# Minibinder design against NADH-quinone oxidoreductase subunit 15

This site on NADH-quinone oxidoreductase subunit 15 from Thermaceae mixes leucines and isoleucines with histidines, arginines and a lysine. A binder has to cover the nonpolar side chains while leaving their polar neighbours either solvated or hydrogen-bonded.

Target sequence: MSASSERELYEAWVELLSWMREYAQAKGVRFEKEADFPDFIYRMERPYDLPTTIMTASLSDGLGEPFLLADVSPRHAKLKRIGLRLPRAHIHLHAHYEPGKGLVTGKIPLTKERFFALADRAREALAFA

Starting minibinder, 73 residues: SRDLRLYLREVVKFEEVMGRFTPDDPLYPEAQELEKEAEDVVSAWAVGLMSYKTAEKKVEALYERIKELDRRR

Backbone model:
């Protein structure tokens, strides 16, 4: 079995989306995927060309733009990272899979509990006036 | 008096200066190291391991450092 970084990106994406869905259910906010790319990560594991569009999943509470976005652009896929944007806080983070540690953001292992804390902060952030 | 919960004002300032560096700049590797330090701070704040006040101070210090790097360009 290939231990390629493409497989790790796929597993990271699937795990992160599961946490976003769980967060949405637990907190009563809306989970959405923009554009239907069900096979994007699967195609990365099989040597197909990547799509030219961005895969995006988001959480929103109906107060304007989504408060948390996870995305994989062609650049993210090349760097084996998932973008995590917190628009209300005006920050852009990344998550990636490290063998032996699981998902990581910066130097921090990203557990589900820490992801929920991140989503709470993203939701409660005050936008620039 | 300040809302200490979730807004990292100094991150915007840092990112503005960081954006002036391009990959062909001789100082780009040093700018990238500062960017990595900033991301570590922001990540720690975002997941609840660092208070707003501490994160803001650390990013402010990084902002001063990247401004000095920008002056050397």
């Amino acid at each position: 079995m290939s231990a390629s970084s493409e497989r790790e990106l796929y597993e990271a994406w699937v795990e992160l989306l599961s946490w976003m869905r769980e967060y949405a259910q637990a907190k009563g906010v809306r989970f959405e995927k923009e554009a239907d790319f069900p096979d994007f990560i699967y195609r990365m594991e099989r040597p197909y060309d990547l799509p030219t569009t961005i895969m995006t999943a988001s959480l929103s509470d109906g107060l304007g733009e989504p408060f948390l976005l996870a995305d994989v652009s062609p650049r993210h896929a090349k760097l084996k990272r998932i973008g995590l944007r917190l628009p209300r806080a005006h920050i852009h983070l990344h998550a990636h899979y490290e063998p032996g540690k699981g998902l990581v953001t910066g130097k921090i292992p990203l557990t589900k509990e820490r992801f929920f804390a991140l989503a709470d902060r993203a939701r409660e952030a005050l936008a620039f006036a | 008096s300040r809302d200490l919960r979730l807004y990292l004002r100094e991150v915007v300032k840092f990112e503005e200066v960081m954006g002036r560096f391009t990959p062909d700049d001789p100082l780009y590797p040093e700018a990238q190291e500062l960017e990595k330090e900033a991301e570590d701070v922001v990540s720690a704040w975002a997941v609840g391991l660092m208070s707003y006040k501490t994160a803001e101070k650390k990013v402010e210090a990084l902002y001063e450092r990247i401004k000095e790097l920008d002056r050397r360009r």

The binder initially meets the target through its second helix and the following loop. All structures and binding effects here are computed rather than measured. Each candidate makes changes to the template, meaning the best binder so far.

Candidate 1 is Arg9Phe + Val12Ile + Val47Asp. In helix 1, Arg9 has no stable contact and Val12 grazes target His90, while Val47 in helix 2 rests against target Ile108, Arg114 and Leu118. If these changes were made, binding would probably be compromised. No reliable pose emerges, but a plausible cost is placing a carboxylate against the target's isoleucine and leucine. The starting design remains the template.

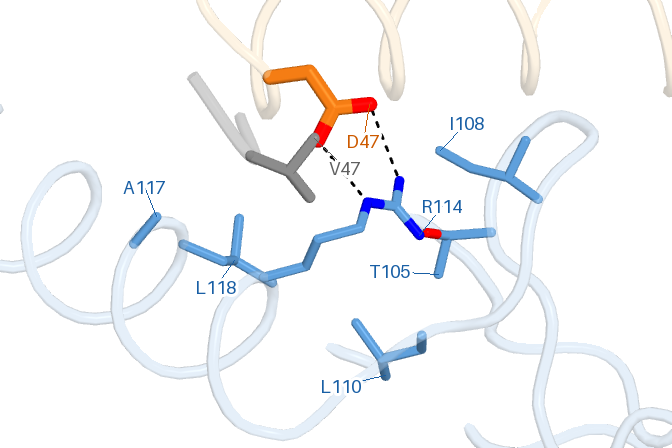
Val47Asp beside target Ile108, Arg114 and Leu118, with the old side chain gray, the new one orange and target residues blue. Dashes in these pictures mark polar contacts in a single prediction; some don't hold up in repeat predictions, and the text doesn't count them.

Candidate 2 is Ser43Lys + Ala46Phe + Val47Tyr, all in helix 2. Ser43 hydrogen-bonds to target Thr105, and Ala46 and Val47 both touch target Leu118. For this variant, predicted binding deteriorates sharply. The binder cannot be placed with confidence, perhaps because the bulkier side chains hold the helix away from the target.

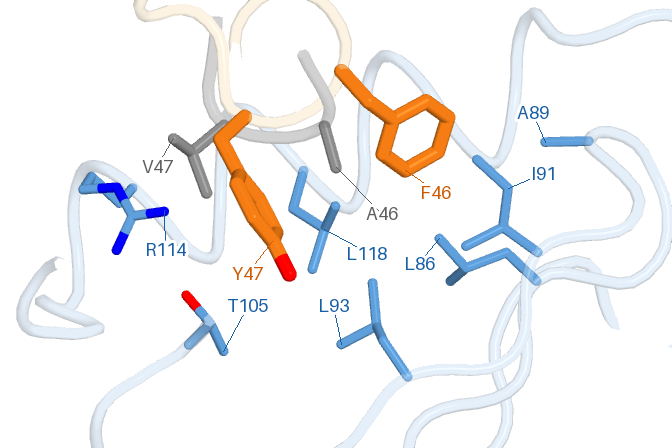
Val47Tyr and Ala46Phe near target Ile91, Leu93, Arg114 and Leu118.

Candidate 3 is Ser43Asp + Leu49Lys. Ser43 bonds to target Thr105, and Leu49, in the loop after helix 2, leans on target Ile108. Computed against the template, the outcome is strongly negative for binding. No dependable pose results. Either new charge could be costly to remove from water, and their effects cannot be separated.

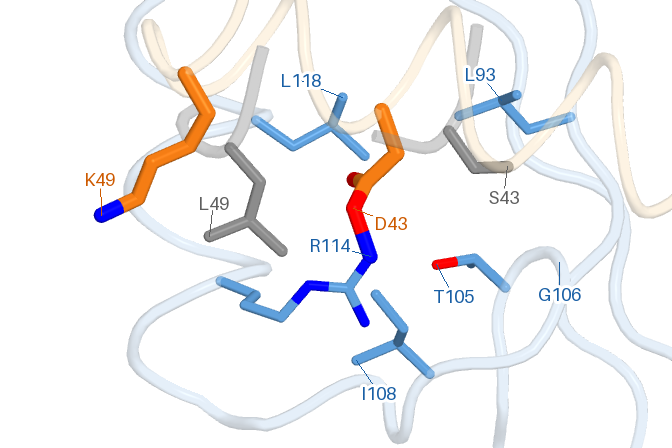
Ser43Asp and Leu49Lys near target Thr105, Gly106 and Ile108.

Candidate 4 is Tyr7Ile + Val42Asp. Tyr7 in helix 1 has no lasting contact, whereas Val42 in helix 2 lies against target Ile91 and Leu93. As far as predicted binding goes, the pair is neutral, and it is not kept. Ile7 forms no stable contact, Asp42 retains target Ile91 but not Leu93, and binder Leu49 reaches target Arg114. Position 42 may be exposed enough to keep a charge hydrated.

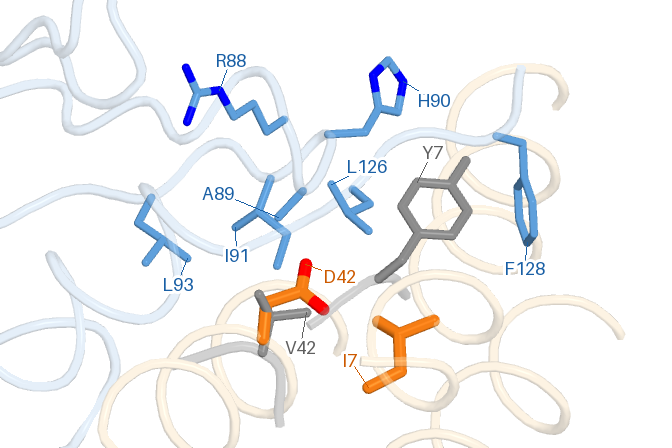
Val42Asp and Tyr7Ile near target His90, Ile91 and Leu93.

Candidate 5 is Val12Pro + Ala46Val. Val12 brushes target His90, and Ala46 sits against target Leu118. There is reason to expect that these changes make binding weaker. The pose is uncertain. Proline could disrupt helix 1, and a branched valine could crowd the space that alanine occupies.

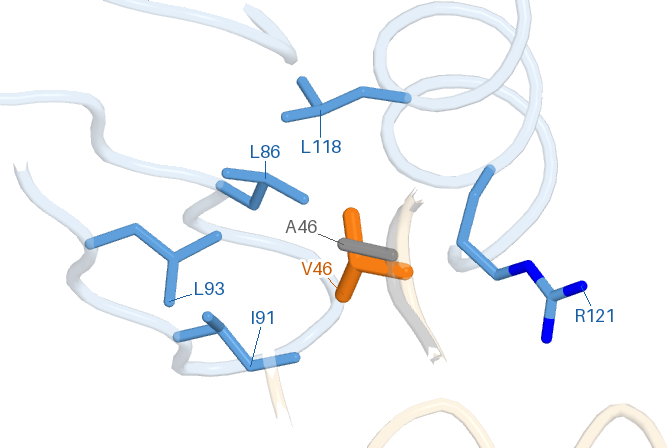
Ala46Val near target Ile91, Leu118 and Arg121.

Candidate 6 is Tyr7Ile + Ala46Trp, replacing a tyrosine without a steady partner and the alanine on target Leu118. The modelled outcome for engagement of the target is a large loss, with no trustworthy pose. Since Tyr7Ile is tolerated in candidate 4, the bulky indole at position 46 is the likelier cause.

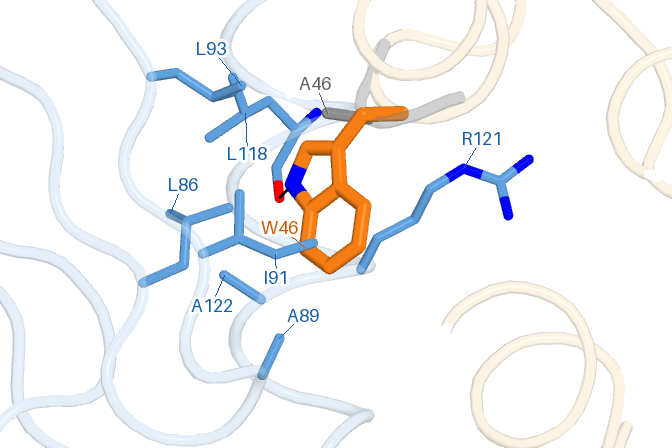
Ala46Trp near target Leu86, Ile91, Leu93 and Leu118.

Candidate 7 is Leu6Asp + Gly48Glu. Leu6 in helix 1 has no stable contact, and Gly48 in the loop just reaches target Arg121. With these changes, binding would be expected to suffer. There is no reliable pose to explain why, although the loop may need a backbone shape that glycine adopts more easily than glutamate.

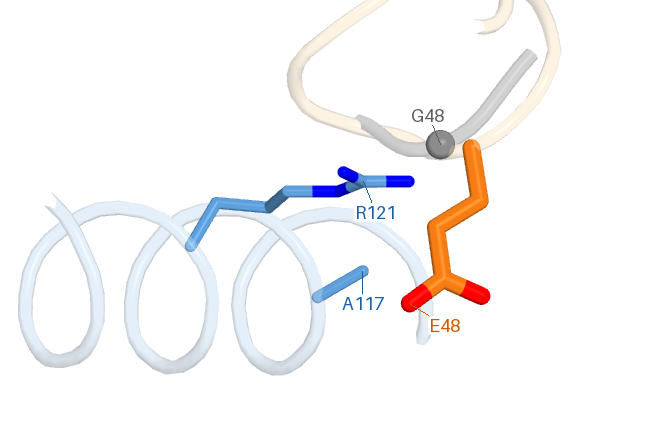
Gly48Glu near target Ala117 and Arg121.

Candidate 8 is Glu39Asp + Ala46Met. Glu39 in helix 2 hydrogen-bonds to the backbone of target His94, and Ala46 touches target Leu118. For this variant, modelled binding deteriorates, and the binder's placement is unresolved. The shorter aspartate may fall short of its partner, while methionine may be too long for position 46.

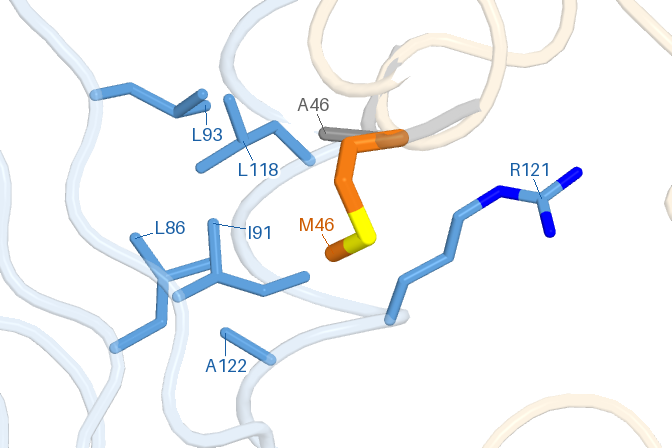
Ala46Met near target Leu86, Leu93 and Leu118.

Candidate 9 is Tyr7Thr + Ser43Asp + Leu49Arg. Tyr7 has no regular partner, Ser43 bonds to target Thr105, and Leu49 covers target Ile108. Compared with the template, the computed outcome is strongly negative for binding. No clear pose is found. The resemblance to candidate 3 suggests that charge is unwelcome at position 43, position 49 or both.

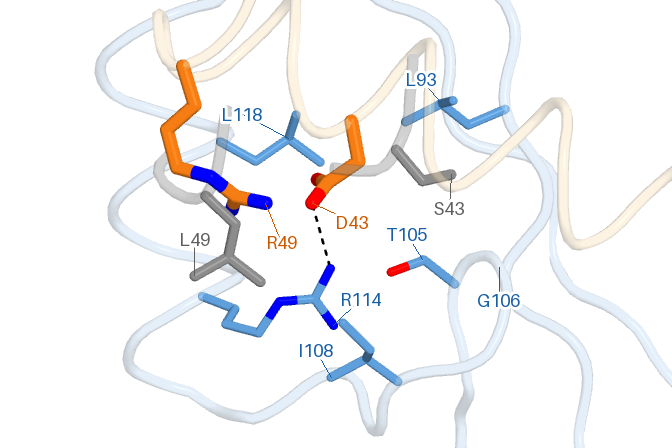
Ser43Asp and Leu49Arg near target Thr105, Ile108 and Arg114.

Candidate 10 is Leu6Phe + Arg9Leu, at helix 1 positions that make no sustained contact. Where predicted binding is concerned, the changes are neutral, so the template stays. Phe6 only skims target Ala125 and Leu126, and Leu9 finds no partner. The added nonpolar surface probably goes largely unburied.

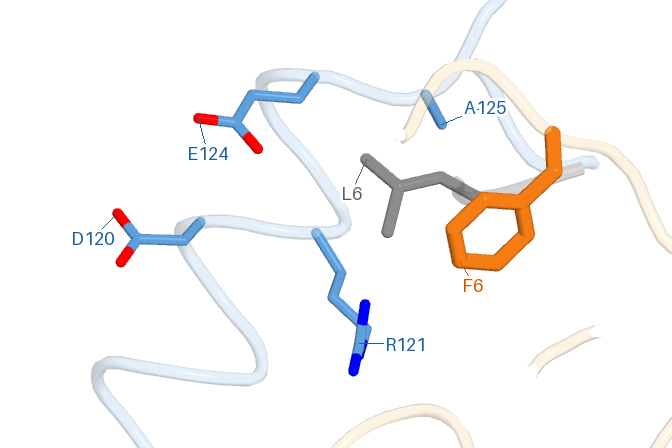
Leu6Phe near target Arg121, Glu124 and Ala125.

Candidate 11 is Val12Arg + Tyr52Asn. Val12 lightly touches target His90, and Tyr52 in helix 3 has no stable contact. These changes can be expected to make binding stronger, and both enter the template. Arg12 now lies against target His90, and Asn52 hydrogen-bonds to target Arg121. The binder's backbone also gains hydrogen bonds, from Ala46 to the backbone of target Leu118 and from Met50 to target Arg121, while Val47 loses target Leu118. A small reseating of the binder may explain the gain, but neither change is isolated.

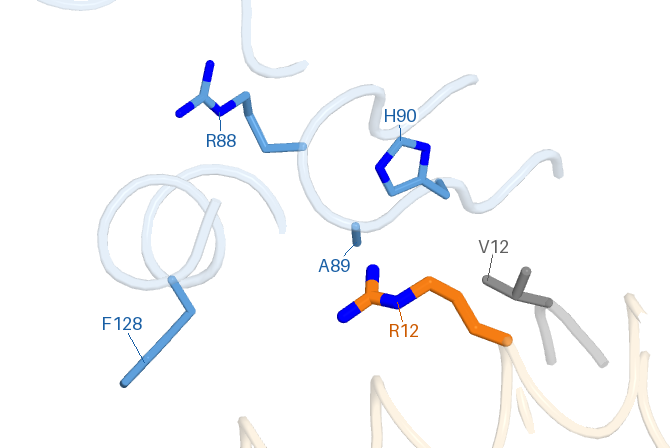
Val12Arg near target Arg88, Ala89 and His90.

Candidate 12 is Met50Trp + Ser51Asp, both in the loop. The Met50 backbone bonds to target Arg121, which Ser51 grazes. The predicted outcome for engagement is essentially no change, and neither is kept. Trp50 preserves the bond, presumably because it needs only the backbone. Asp51 forms no salt bridge with target Arg121, and binder Asn52 loses its bond to that arginine.

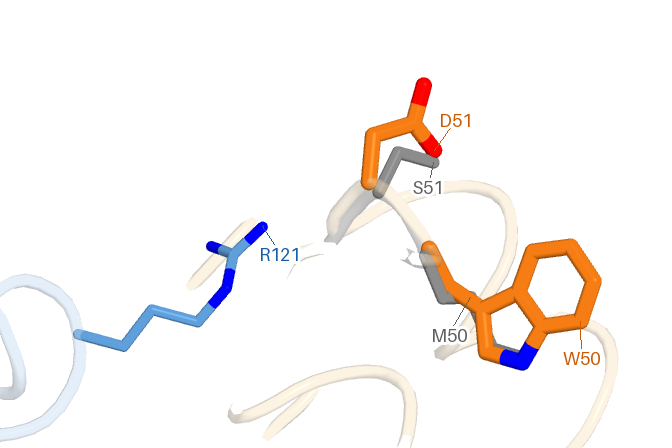
Met50Trp and Ser51Asp near target Arg121.

Candidate 13 is Glu15Asn + Glu39Gln + Val47Thr. Glu15 in helix 1 skims target His90, Glu39 has no steady contact in this template, and Val47 touches target Ile108 and Arg114. With these changes, binding would be expected to improve, and all are carried forward. Asn15 still skims target His90, Gln39 brushes target His92 and Leu93, and Thr47 rests on target Arg114. Binder Leu8 and Val11 now meet target Ala125 and Ile91, respectively. Removing negative charges may let helix 1 settle closer, though the individual contributions are unknown.

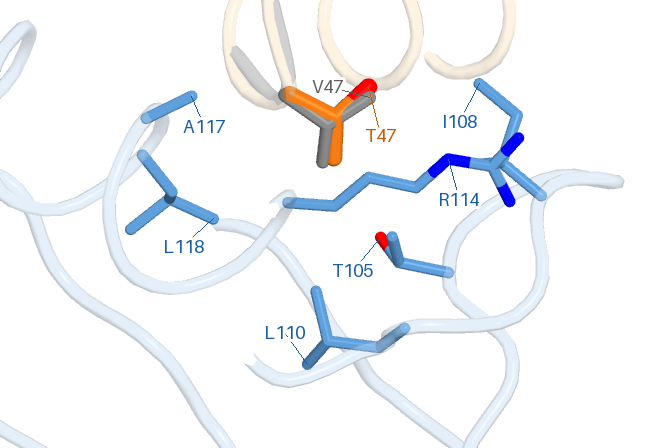
Val47Thr near target Ile108, Arg114 and Leu118.

Candidate 14 is Ser43His + Trp45Gln + Ala46Met, all in helix 2. Ser43 bonds to target Thr105 and Ala46 to target Leu118. Trp45 lies against target Ile91 and Arg121, and its backbone bonds to the arginine. For this variant, predicted binding deteriorates severely, leaving no credible pose. Losing the indole's broad surface while enlarging its small neighbours probably spoils the fit.

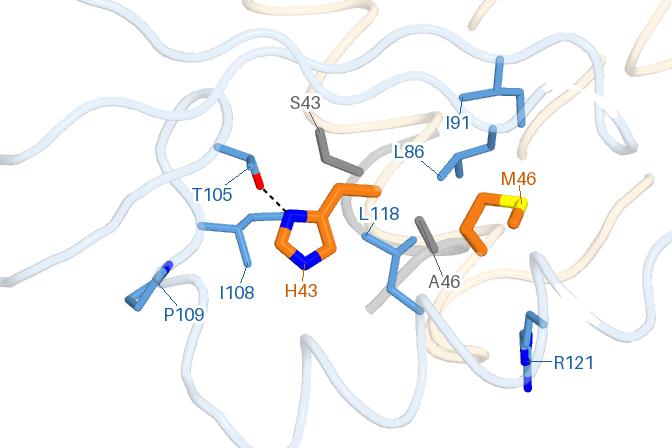
Ala46Met and Ser43His near target Ile91, Thr105 and Leu118.

Candidate 15 is Tyr7Phe + Val42Phe. Tyr7 just reaches target Ile91, and Val42 contacts target Ile91 and Leu93. Computed against the template, the outcome is positive for binding, and this becomes the new template. Both rings press against target Ile91, and binder Leu4, Arg5 and Leu8 gain contact with target Phe128. Enclosing the isoleucine with nonpolar rings may draw helix 1 onto the target, although either change could dominate.

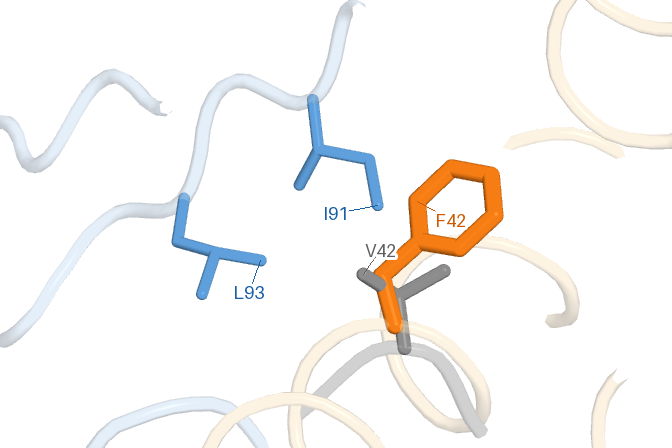
Val42Phe near target Ile91 and Leu93.

Candidate 16 is Leu4Asn + Ala46Val. Leu4 in helix 1 rests on target Glu124 and Phe128, while Ala46 touches target Leu118 and shares a backbone hydrogen bond with it. As far as modelled binding goes, the pair is highly detrimental. The binder adopts a different pose: Asn4 bonds to target Glu124 but loses Phe128, and Val46 leaves target Leu118 for Ala89 and Ile91, its backbone bonding to target Arg121. Valine may not fit alanine's space, and losing leucine may add to the cost.

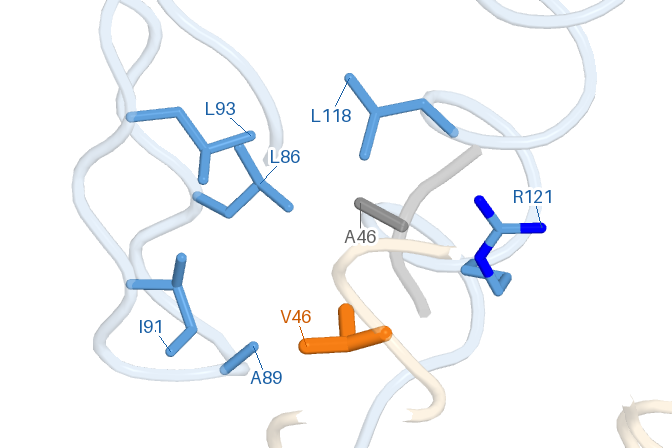
Ala46Val near target Ala89, Ile91, Leu118 and Arg121.

Candidate 17 is Phe7His + Arg12Asp. Phe7 covers target Ile91, and Arg12 both touches and hydrogen-bonds to target His90. There is reason to expect much weaker binding. His7 loses steady contact, Asp12 keeps its interactions with target His90, and binder Leu8 and Trp45 pick up target Arg88 and Ala89, respectively. Lost nonpolar packing at position 7 is a likely cause, though the charge reversal may contribute.

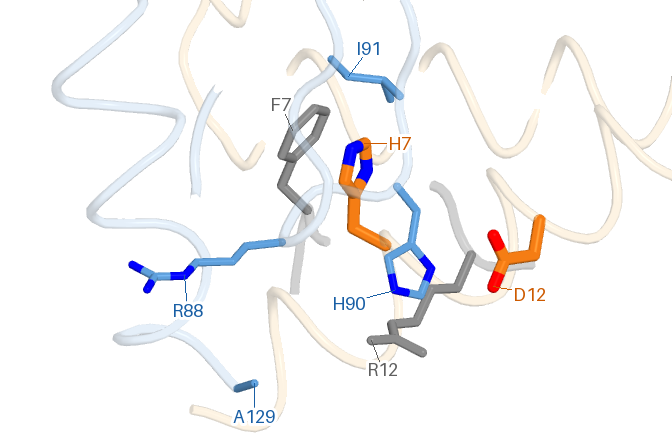
Arg12Asp and Phe7His near target Arg88, His90 and Ile91.

Candidate 18 is Arg12Leu + Gly19Ala, both in helix 1. Arg12 lies against and bonds to target His90, and Gly19 has no lasting contact. The computed outcome for engagement is about level, so the template stands. Leu12 touches target His90 without a hydrogen bond, Ala19 gains no partner, and binder Thr47 loses target Ile108. The arginine's bond therefore appears dispensable.

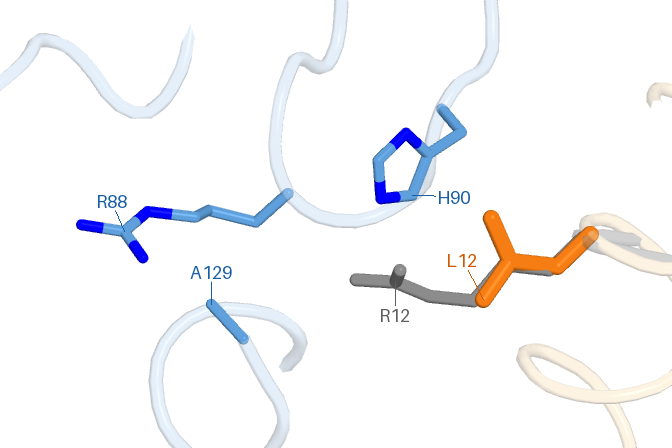
Arg12Leu near target Arg88, His90 and Ala129.

The best design overall is candidate 15, which is predicted to bind far better than the start and has a confidently modelled interface. It carries Tyr7Phe + Val12Arg + Glu15Asn + Glu39Gln + Val42Phe + Val47Thr + Tyr52Asn.

Final sequence: SRDLRLFLREVRKFNEVMGRFTPDDPLYPEAQELEKEAQDVFSAWATGLMSNKTAEKKVEALYERIKELDRRR

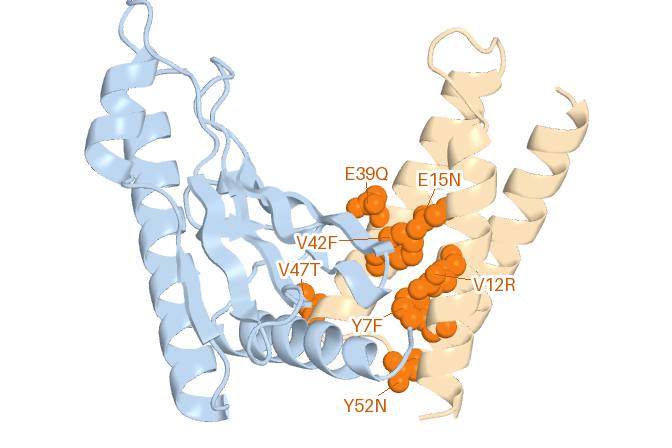
The final complex, with the target pale blue, the binder pale orange and side chains that differ from the start as orange spheres.

The predictions favor a binder that holds helix 2 close to the target and brings helix 1 alongside it. Because changes always come in groups, the preference at each position is an inference. Nonpolar Phe7, Val11, Phe42 and Trp45 surround target Ile91. Leu4, Arg5 and Leu8 cover target Phe128, and Leu49 covers target Ile108. Small side chains suit the close approach of helix 2: Ser43 at target Thr105, Ala46 at target Leu118, and Thr47 at target Ile108 and Arg114.

Around this core, neutral amides supply hydrogen bonds in the final model: Asn15 and Gln39 to the backbones of target His90 and His92, and Asn52 to target Arg121, which also bonds to the binder's backbone at Trp45 and Met50. Position 12 accepts arginine or leucine against target His90. The predictions argue against anything larger than alanine at 46, bulk or charge at 43 and 47, and positive charge at 49. More tentatively, they favor keeping Gly48 and avoiding polar replacements for Leu4, Phe7 and Trp45.